# Fitting a minibinder to a multiphosphoryl transfer protein

A methionine stands out from one helix of the target, offering a flexible, greasy side chain for a binder to pack around. The target is a multiphosphoryl transfer protein from Lentisphaerota, possibly a single domain of it, and the binder is a helical miniprotein of 87 residues.

Target sequence: MSKTTSGIFEIINERGFHARPASLFVQQACVFDSKITVRNEATGDHADGKSLMSLLMLAAARGTKLTIVAEGTDAEEALQFLGEMIAKGFDEE

Starting binder: SYEEPIEEFKEALRRYKEANGLFDEDELLELMEIFAEAAIAYKRGRISKGELRRLLRAMRNAVRDNVGDEDEELFEFFAKAQEEILQ

Computed backbone of the complex, before any changes:
């Protein structure tokens, strides 16, 4: 059964949501069937969470809050996984 | 100015060519980030859409001029990125 769920997560790594973190995010987002939307709360810009270029254009620096919306049968799992990636700072400083 | 992004992109291409001429993920991601900076400049009103198109084309031409035509995967990579930016 399809669900819509969302959460707010803060970018904590020094270099922010640059190409490497964005690529990792896309790789993981593409594992899930859910539609993934990411909104930069500082600018109001939004991106397709499965598009590397769309995410890069958010230009989310350290300290930026992102709202992730997942919609689909695996939405809760997707949100939890992707949110944890952000919370861990993509395992970089 | 949009001339600085072109020079930054060319420098990254030179490092890519010196490394091994193969797609190193980190070098490709650096090129993609520079490519995306043009789109960000447009979104922030620093350049026009016409200037964005010219800048992205100059970067693609730099790929052809510096790594040769046999690197079709790199050209296709940036062609897809350009399509996403301009849609």
């Amino acid at each position: 059964m399809s669900k819509t769920t969302s959460g707010i997560f803060e970018i904590i790594n020094e270099r922010g949501f640059h190409a490497r973190p964005a690529s990792l995010f896309v790789q993981q987002a593409c594992v899930f069937d859910s539609k993934i939307t990411v909104r930069n709360e500082a600018t109001g810009d939004h991106a397709d969470g499965k598009s590397l270029m769309s995410l890069l254009m958010l230009a989310a620096a350290r300290g930026t809050k992102l709202t992730i919306v997942a919609e689909g049968t695996d939405a809760e799992e997707a949100l939890q996984f992707l949110g944890e990636m952000i919370a861990k700072g993509f395992d970089e400083e | 100015s949009y001339e600085e992004p072109i020079e930054e992109f060319k420098e990254a291409l030179r490092r890519y060519k010196e490394a091994n001429g193969l797609f190193d993920e980190d070098e490709l991601l650096e090129l993609m980030e520079i490519f995306a900076e043009a789109a960000i400049a447009y979104k922030r009103g620093r350049i026009s859409k016409g200037e964005l198109r010219r800048l992205l084309r100059a970067m693609r031409n730099a790929v052809r001029d510096n790594v040769g035509d046999e690197d079709e995967e790199l050209f296709e990579f940036f062609a897809k990125a350009q399509e996403e930016i301009l849609q």

That methionine is the target's Met53, and the starting binder meets it with helices 2 and 4. All structures and binding effects here are model predictions, not experimental findings. Each design makes its replacements in the current lead, the binder with the best predicted binding so far.

## Where helices 2 and 4 meet the target

Problem: The first design has tyrosine in place of Leu29 and isoleucine in place of Met32. Leu29 lies against the target's Ala19, Arg20 and Ser23, and Met32 against its Leu52 and Met53. How is the design predicted to fare against the starting binder?

Solution: It fares better and becomes the current lead. Tyr29 keeps the same partners, Ile32 keeps only Leu52, and the binder's Glu33 gains hydrogen bonds to the target's His18 and Ala19 backbone. The helix may sit more snugly, though neither replacement can be credited alone.

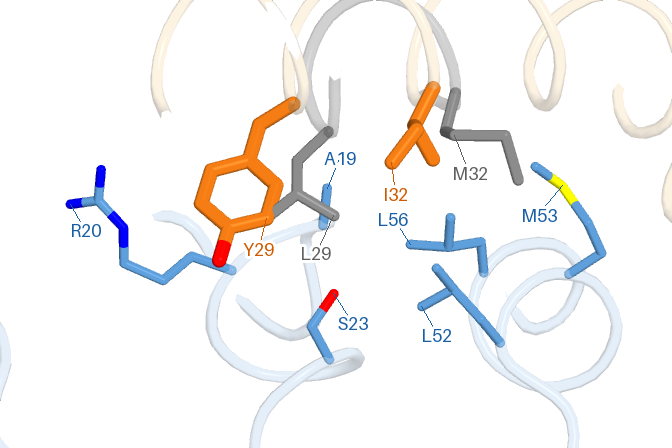
Tyrosine in place of Leu29 and isoleucine in place of Met32, with old side chains gray, new ones orange, and target residues including Ala19, Arg20, Leu52 and Met53 blue. These views use one predicted model apiece and draw its polar contacts as dashes; some don't hold up in repeat predictions, and the text doesn't count them.

Problem: Ile34, on helix 2, has no steady contact with the target. With tyrosine in its place, is predicted binding at least as good as the current lead's?

Solution: No, it falls short. Tyr34 finds no partner either, and the binder's Phe77 loses touch with the target's Met53. The ring may disturb the binder's own packing.

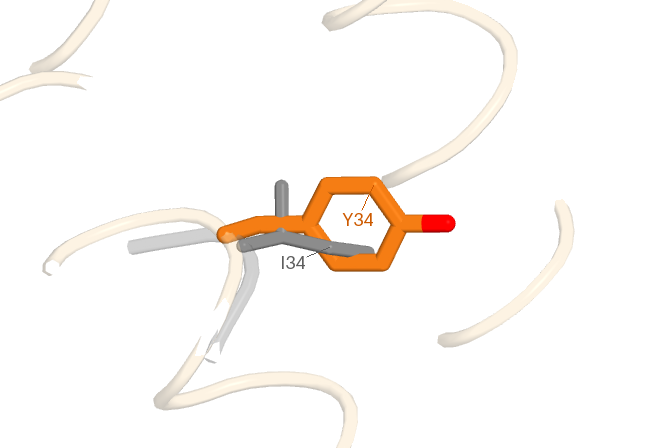
Tyrosine in place of Ile34, with no target residue near enough to draw.

Problem: Valine goes in place of Ile85, which rests on the target's Met53 from helix 4. Is that a predicted gain, a loss, or neutral?

Solution: Neutral, or nearly so, and the current lead stays. Val85 only grazes the target's Met53 and Met57, and the binder's Phe77 leaves Met53. A slightly smaller hydrophobic side chain seems tolerable here.

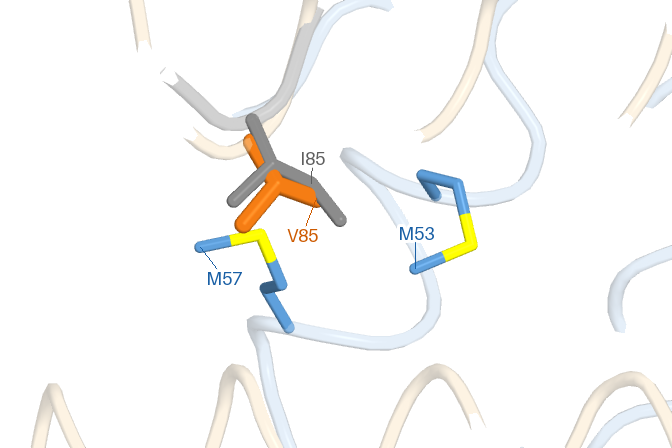
Valine in place of Ile85, beside the target's Met53 and Met57.

Problem: This design has glutamine in place of Asp26, which forms a salt bridge with the target's Arg20, and tyrosine in place of Ala36, which touches its Leu56. How does it fare in the model?

Solution: It fares far worse. The binder cannot be placed with confidence, so its contacts are unknown. Crowding by tyrosine, the missing charge, or both could be responsible.

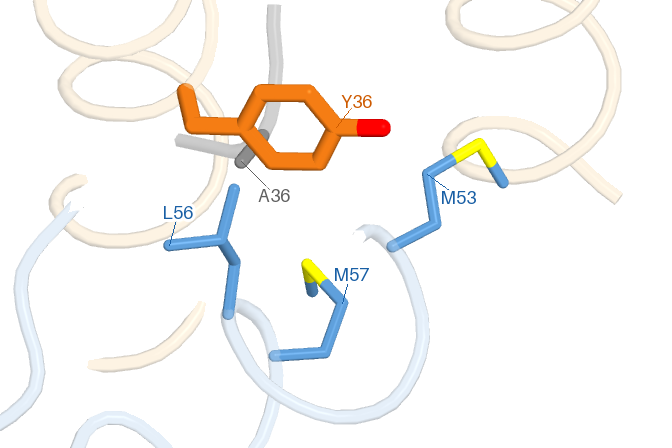
Tyrosine in place of Ala36, near the target's Met53, Leu56 and Met57.

Problem: Suppose leucine goes in place of Ile32, which leans on the target's Leu52. Is it expected at least to match the current lead?

Solution: No, it falls short. Leu32 merely brushes the target's Leu52, Met53 and Leu56, and the binder's Phe77 slips off Met53. The isomers are the same size, so isoleucine's branch near the backbone probably fits better.

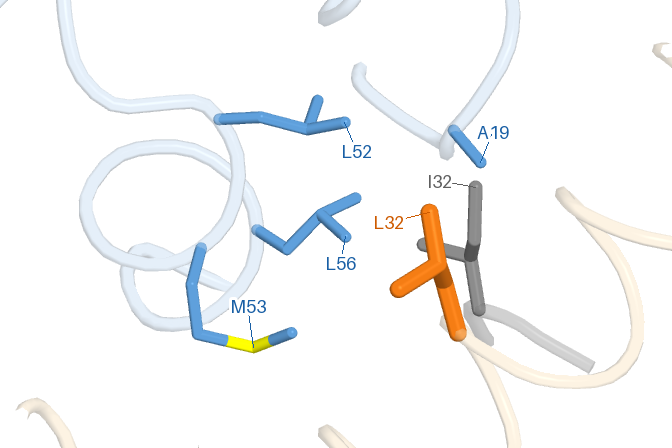
Leucine in place of Ile32, among the target's Ala19, Leu52, Met53 and Leu56.

## The Arg15 loop, and the helix behind the interface

Problem: Next comes lysine in place of Glu33. The glutamate pairs with the target's Arg15, hydrogen-bonds to its His18 and Ala19 backbone, and rests against Ala19. Predicted gain, loss, or neutral?

Solution: Loss. Lys33 keeps only a faint touch on Ala19, and the binder's Asp26 loses its bridge to the target's Arg20. A positive charge probably suits neither the arginine nor the backbone NH, which needs an acceptor.

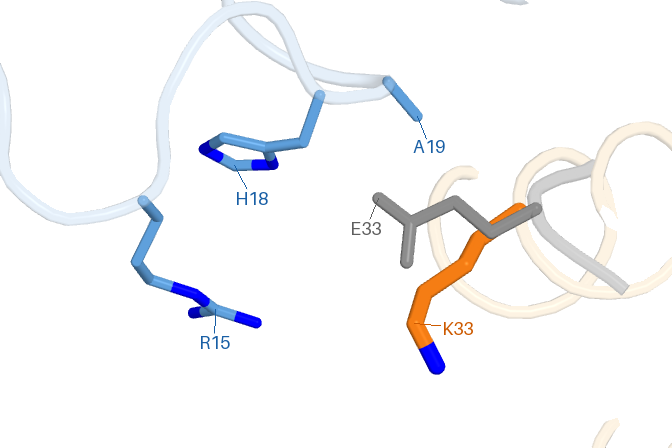
Lysine in place of Glu33, facing the target's Arg15, His18 and Ala19.

Problem: How does aspartate in place of Glu33, facing the same Arg15, His18 and Ala19 of the target, compare with the current lead in predicted binding?

Solution: It fares better and becomes the current lead. Asp33 keeps the Arg15 salt bridge and both interactions with Ala19, although the His18 bond and the binder's Asp26 bridge disappear. The shorter acid may hold its carboxylate in position with less flexibility to give up.

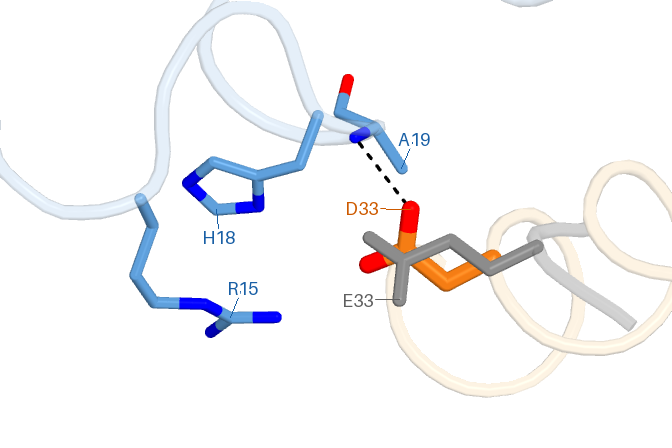
Aspartate in place of Glu33, facing the target's Arg15, His18 and Ala19.

Problem: Ala62, on helix 3, makes no lasting contact with the target. Does lysine in its place keep predicted binding up to the current lead's level?

Solution: No, it falls far short. Lys62 makes no lasting contact either, and the binder's Asp26 actually regains the target's Arg20. The contacts do not explain the loss; perhaps a long, charged side chain upsets the helical bundle.

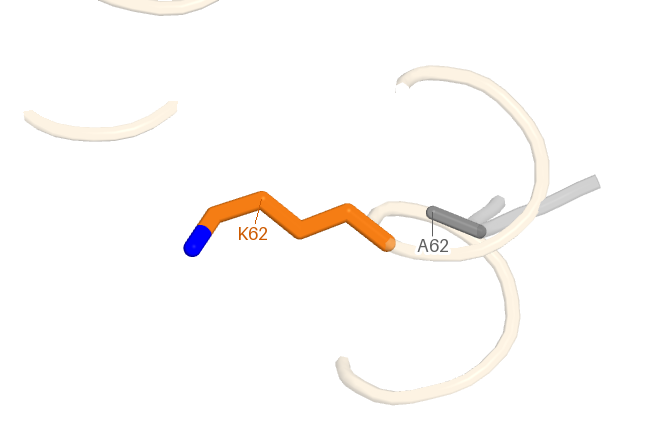
Lysine in place of Ala62, with the old binder laid onto the new pose and no target residue within drawing range.

## Around the target's Met53 and Met57

Problem: Valine goes in place of Ala81, which sits on helix 4 against the target's Met53. Would you label the predicted effect gain, loss, or neutral?

Solution: Loss, and a large one. Val81 still touches Met53, and the binder's Lys43 adds packing on the target's Met57. The space may be too tight for valine, whose branching also suits helices poorly.

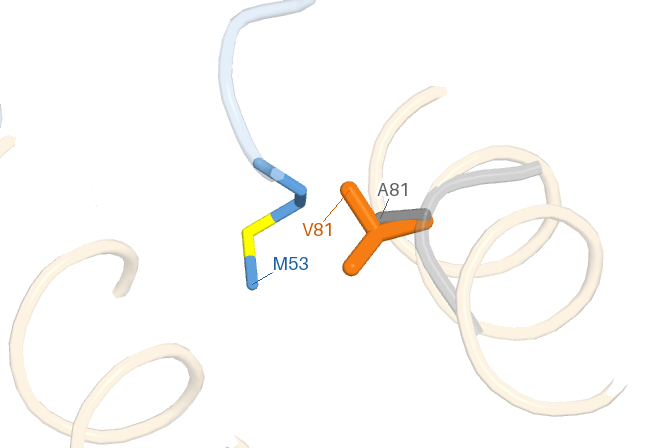
Valine in place of Ala81, against the target's Met53.

Problem: Ile40 covers the target's Ala59. How is a design with arginine in its place expected to fare?

Solution: It fares worse. Arg40 keeps Ala59 and adds a hydrogen bond to the backbone of the target's Leu56. That bond may not repay the cost of drawing a flexible, charged group away from water.

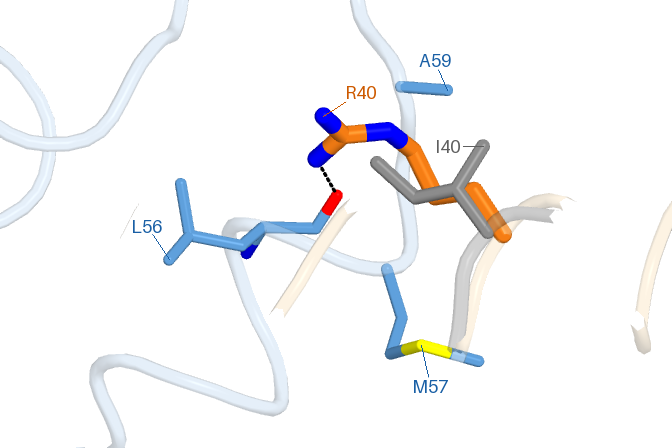
Arginine in place of Ile40, near the target's Leu56, Met57 and Ala59.

Problem: In the current lead, Phe35 only skims the target's Met53. Does leucine in its place match or beat the lead in the model?

Solution: No, it falls far short. Leu35 makes firmer contact with Met53, so the contacts alone do not account for this. The aromatic ring may be needed to brace the binder's own helices.

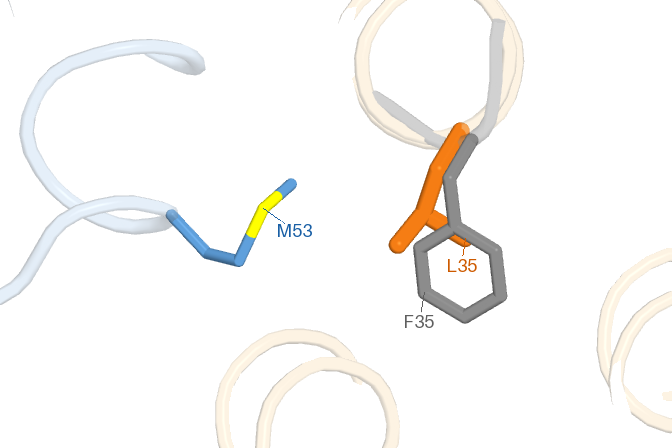
Leucine in place of Phe35, beside the target's Met53.

Problem: Proline goes in place of Ile85, on the target's Met53. Is the prediction gain, loss, or neutral?

Solution: A large loss. Pro85 has no steady partner, and the interface rearranges. The binder's Ala39 leaves the target's Met57, Ile40 moves from Ala59 to Met57, and Lys43 loses its bridge to Asp45. New polar links from the binder's Asp26 and Tyr29 to the target's Arg20 and Ser23 do not compensate. Proline lacks a backbone NH and likely distorts the end of helix 4.

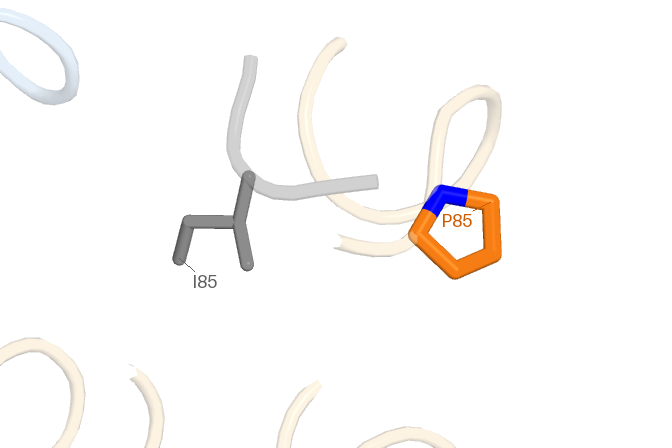
Proline in place of Ile85, with the old binder laid onto the new pose and no target residue close enough to show.

Problem: How does methionine in place of Ala81, again facing the target's Met53, fare in the prediction?

Solution: It fares worse. Met81 touches Met53 and the binder's Ala36 joins it there, but the binder's Glu84 loses its hydrogen bond to the target's Ser51. Extra bulk may nudge helix 4 aside, though flexible methionine costs less than valine.

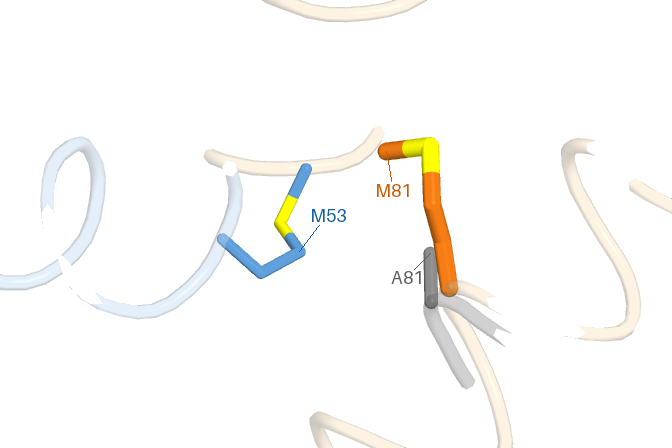
Methionine in place of Ala81, against the target's Met53.

## The rim and the hydrophobic center

Problem: This design has tryptophan in place of Asp33, which engages the target's Arg15 and Ala19, and aspartate in place of Glu84, which hydrogen-bonds to its Ser51. Is it predicted to be at least as good as the current lead?

Solution: No, it falls far short. Trp33 lies against the target's His18 and Leu56 with no salt bridge or backbone bond, and Asp84 no longer reaches Ser51. Polar anchors vanish on both helices, and their shares of the loss cannot be separated.

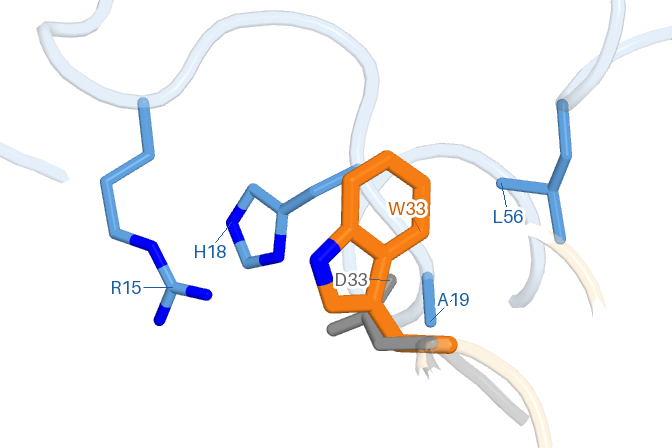
Tryptophan in place of Asp33, among the target's Arg15, His18, Ala19 and Leu56.

Problem: Aspartate goes in place of Tyr29, which spans the target's Ala19, Arg20 and Ser23. Does the model give a gain, a loss, or a neutral result?

Solution: Loss. Asp29 touches Ala19 and Arg20 but gives up Ser23, and it forms no salt bridge with the arginine. Broad coverage seems to matter more here than opposite charge.

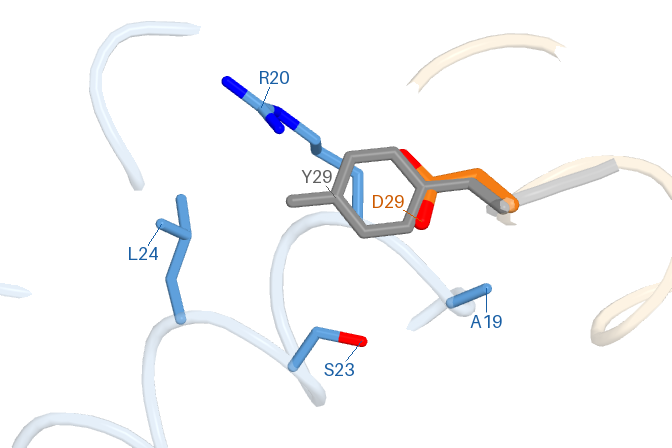
Aspartate in place of Tyr29, near the target's Ala19, Arg20 and Ser23.

Problem: Consider phenylalanine in place of Ile32, which touches the target's Ala19 and Leu52, together with leucine in place of Ala36, which touches its Leu56. How is the pair expected to fare?

Solution: It fares far worse. Phe32 keeps only Leu52, and Leu36 trades Leu56 for the target's His18. The binder's Lys43 gains packing on the target's Met57, while Glu84 loses Ser51. Two larger side chains a helical turn apart probably crowd the interface, though neither is isolated.

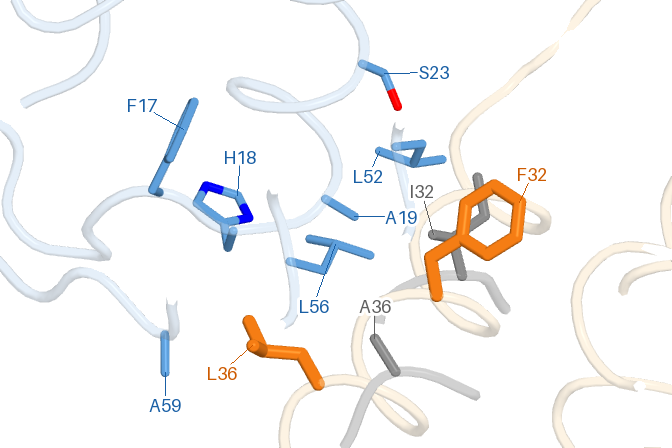
Phenylalanine in place of Ile32 and leucine in place of Ala36, near the target's His18, Ala19, Leu52 and Leu56.

Problem: Asp24, early in helix 2, has no stable partner on the target. Does lysine in its place meet the current lead's standard in predicted binding?

Solution: Yes, and surpasses it, becoming the current lead. Lys24 has no stable partner either, so contacts offer no explanation. It may ease repulsion in an acidic stretch that includes the binder's Glu25, Asp26 and Glu27.

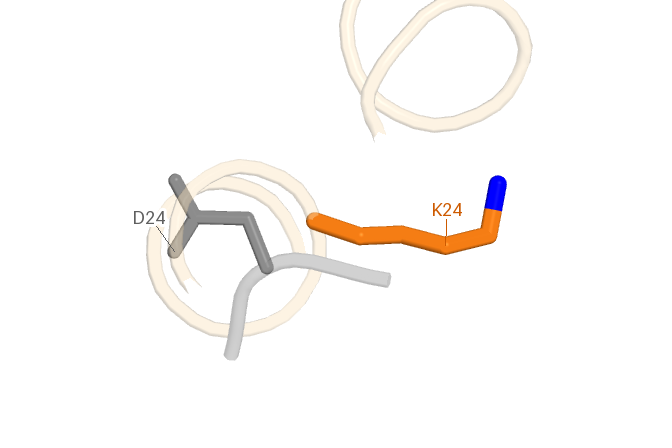
Lysine in place of Asp24, too far from any target residue for one to be drawn.

Problem: Leucine goes in place of Phe77, which lies on the target's Leu52 and Met53. Predicted gain, loss, or neutral?

Solution: A large loss. Leu77 holds neither partner, and a new hydrogen bond from the binder's Asp33 to the target's His18 does not make up for it. The ring's reach appears necessary to cover this patch from helix 4.

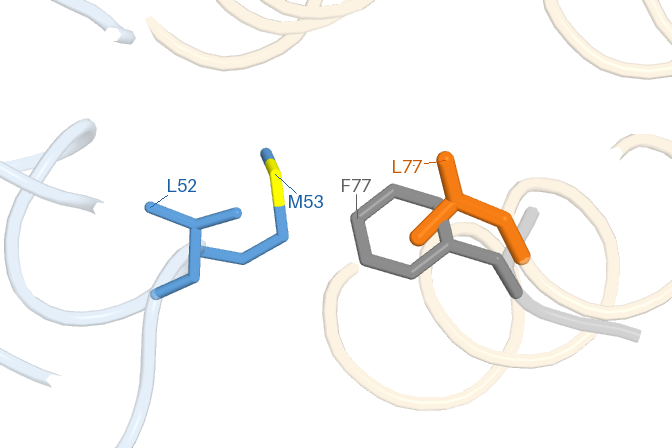
Leucine in place of Phe77, near the target's Leu52 and Met53.

Problem: How does leucine in place of Ala81, on the target's Met53, compare with the current lead in the model?

Solution: It fares worse. Leu81 touches Met53, as now do the binder's Ala36 and Glu84, and Lys43 adds packing on the target's Met57. However, the binder's Phe77 loses the target's Leu52. As with valine and methionine, added bulk seems to disturb a close fit.

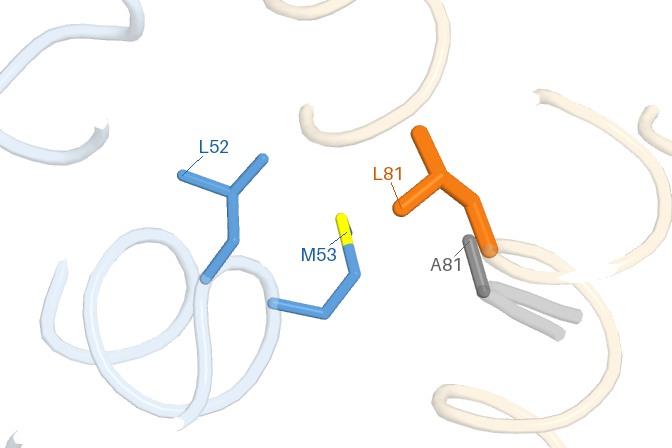
Leucine in place of Ala81, beside the target's Leu52 and Met53.

## What this target wants

The best design carries Lys24, Tyr29, Ile32 and Asp33. It is predicted to bind far better than the starting binder, with a confidently modelled interface.

Final binder: SYEEPIEEFKEALRRYKEANGLFKEDELYELIDIFAEAAIAYKRGRISKGELRRLLRAMRNAVRDNVGDEDEELFEFFAKAQEEILQ

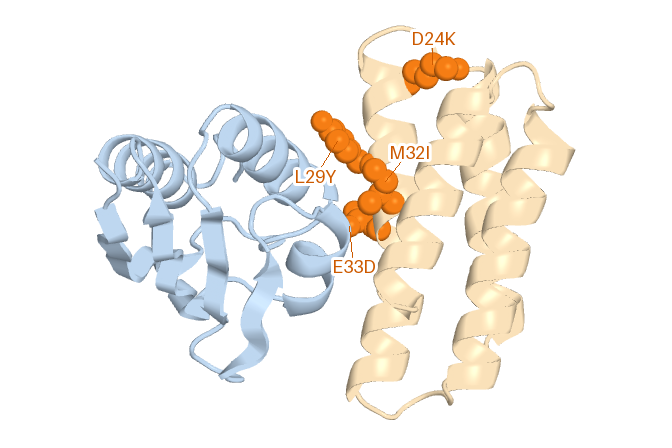
The whole final complex, with the target pale blue, the binder pale orange, and side chains that differ from the start as orange spheres.

The predictions favor a closely fitted hydrophobic surface over the target's Leu52, Met53, Leu56, Met57 and Ala59. On the binder, that means aromatic rings at 35 and 77, isoleucine at 32 and 40, isoleucine or valine at 85, and alanine at 81. Alanines at 36 and 39 complete the surface, although 36 is enlarged only alongside other replacements and 39 is untested.

At the rim, the predictions favor a broad side chain at binder position 29, over the target's Ala19 and Arg20, and an acid at 33, preferably aspartate, for its Arg15 and Ala19 backbone. The binder's Lys43 and Glu84 supply links to the target's Asp45 and Ser51, though neither is tested alone. Away from the target, lysine is preferred to aspartate at 24.

The predictions argue against bulk at binder position 81, leucine at 32, 35 or 77, aspartate at 29, positive charge at 33 or 40, and proline at 85. They also disfavor tyrosine at 34 and lysine at 62, even though neither steadily touches the target.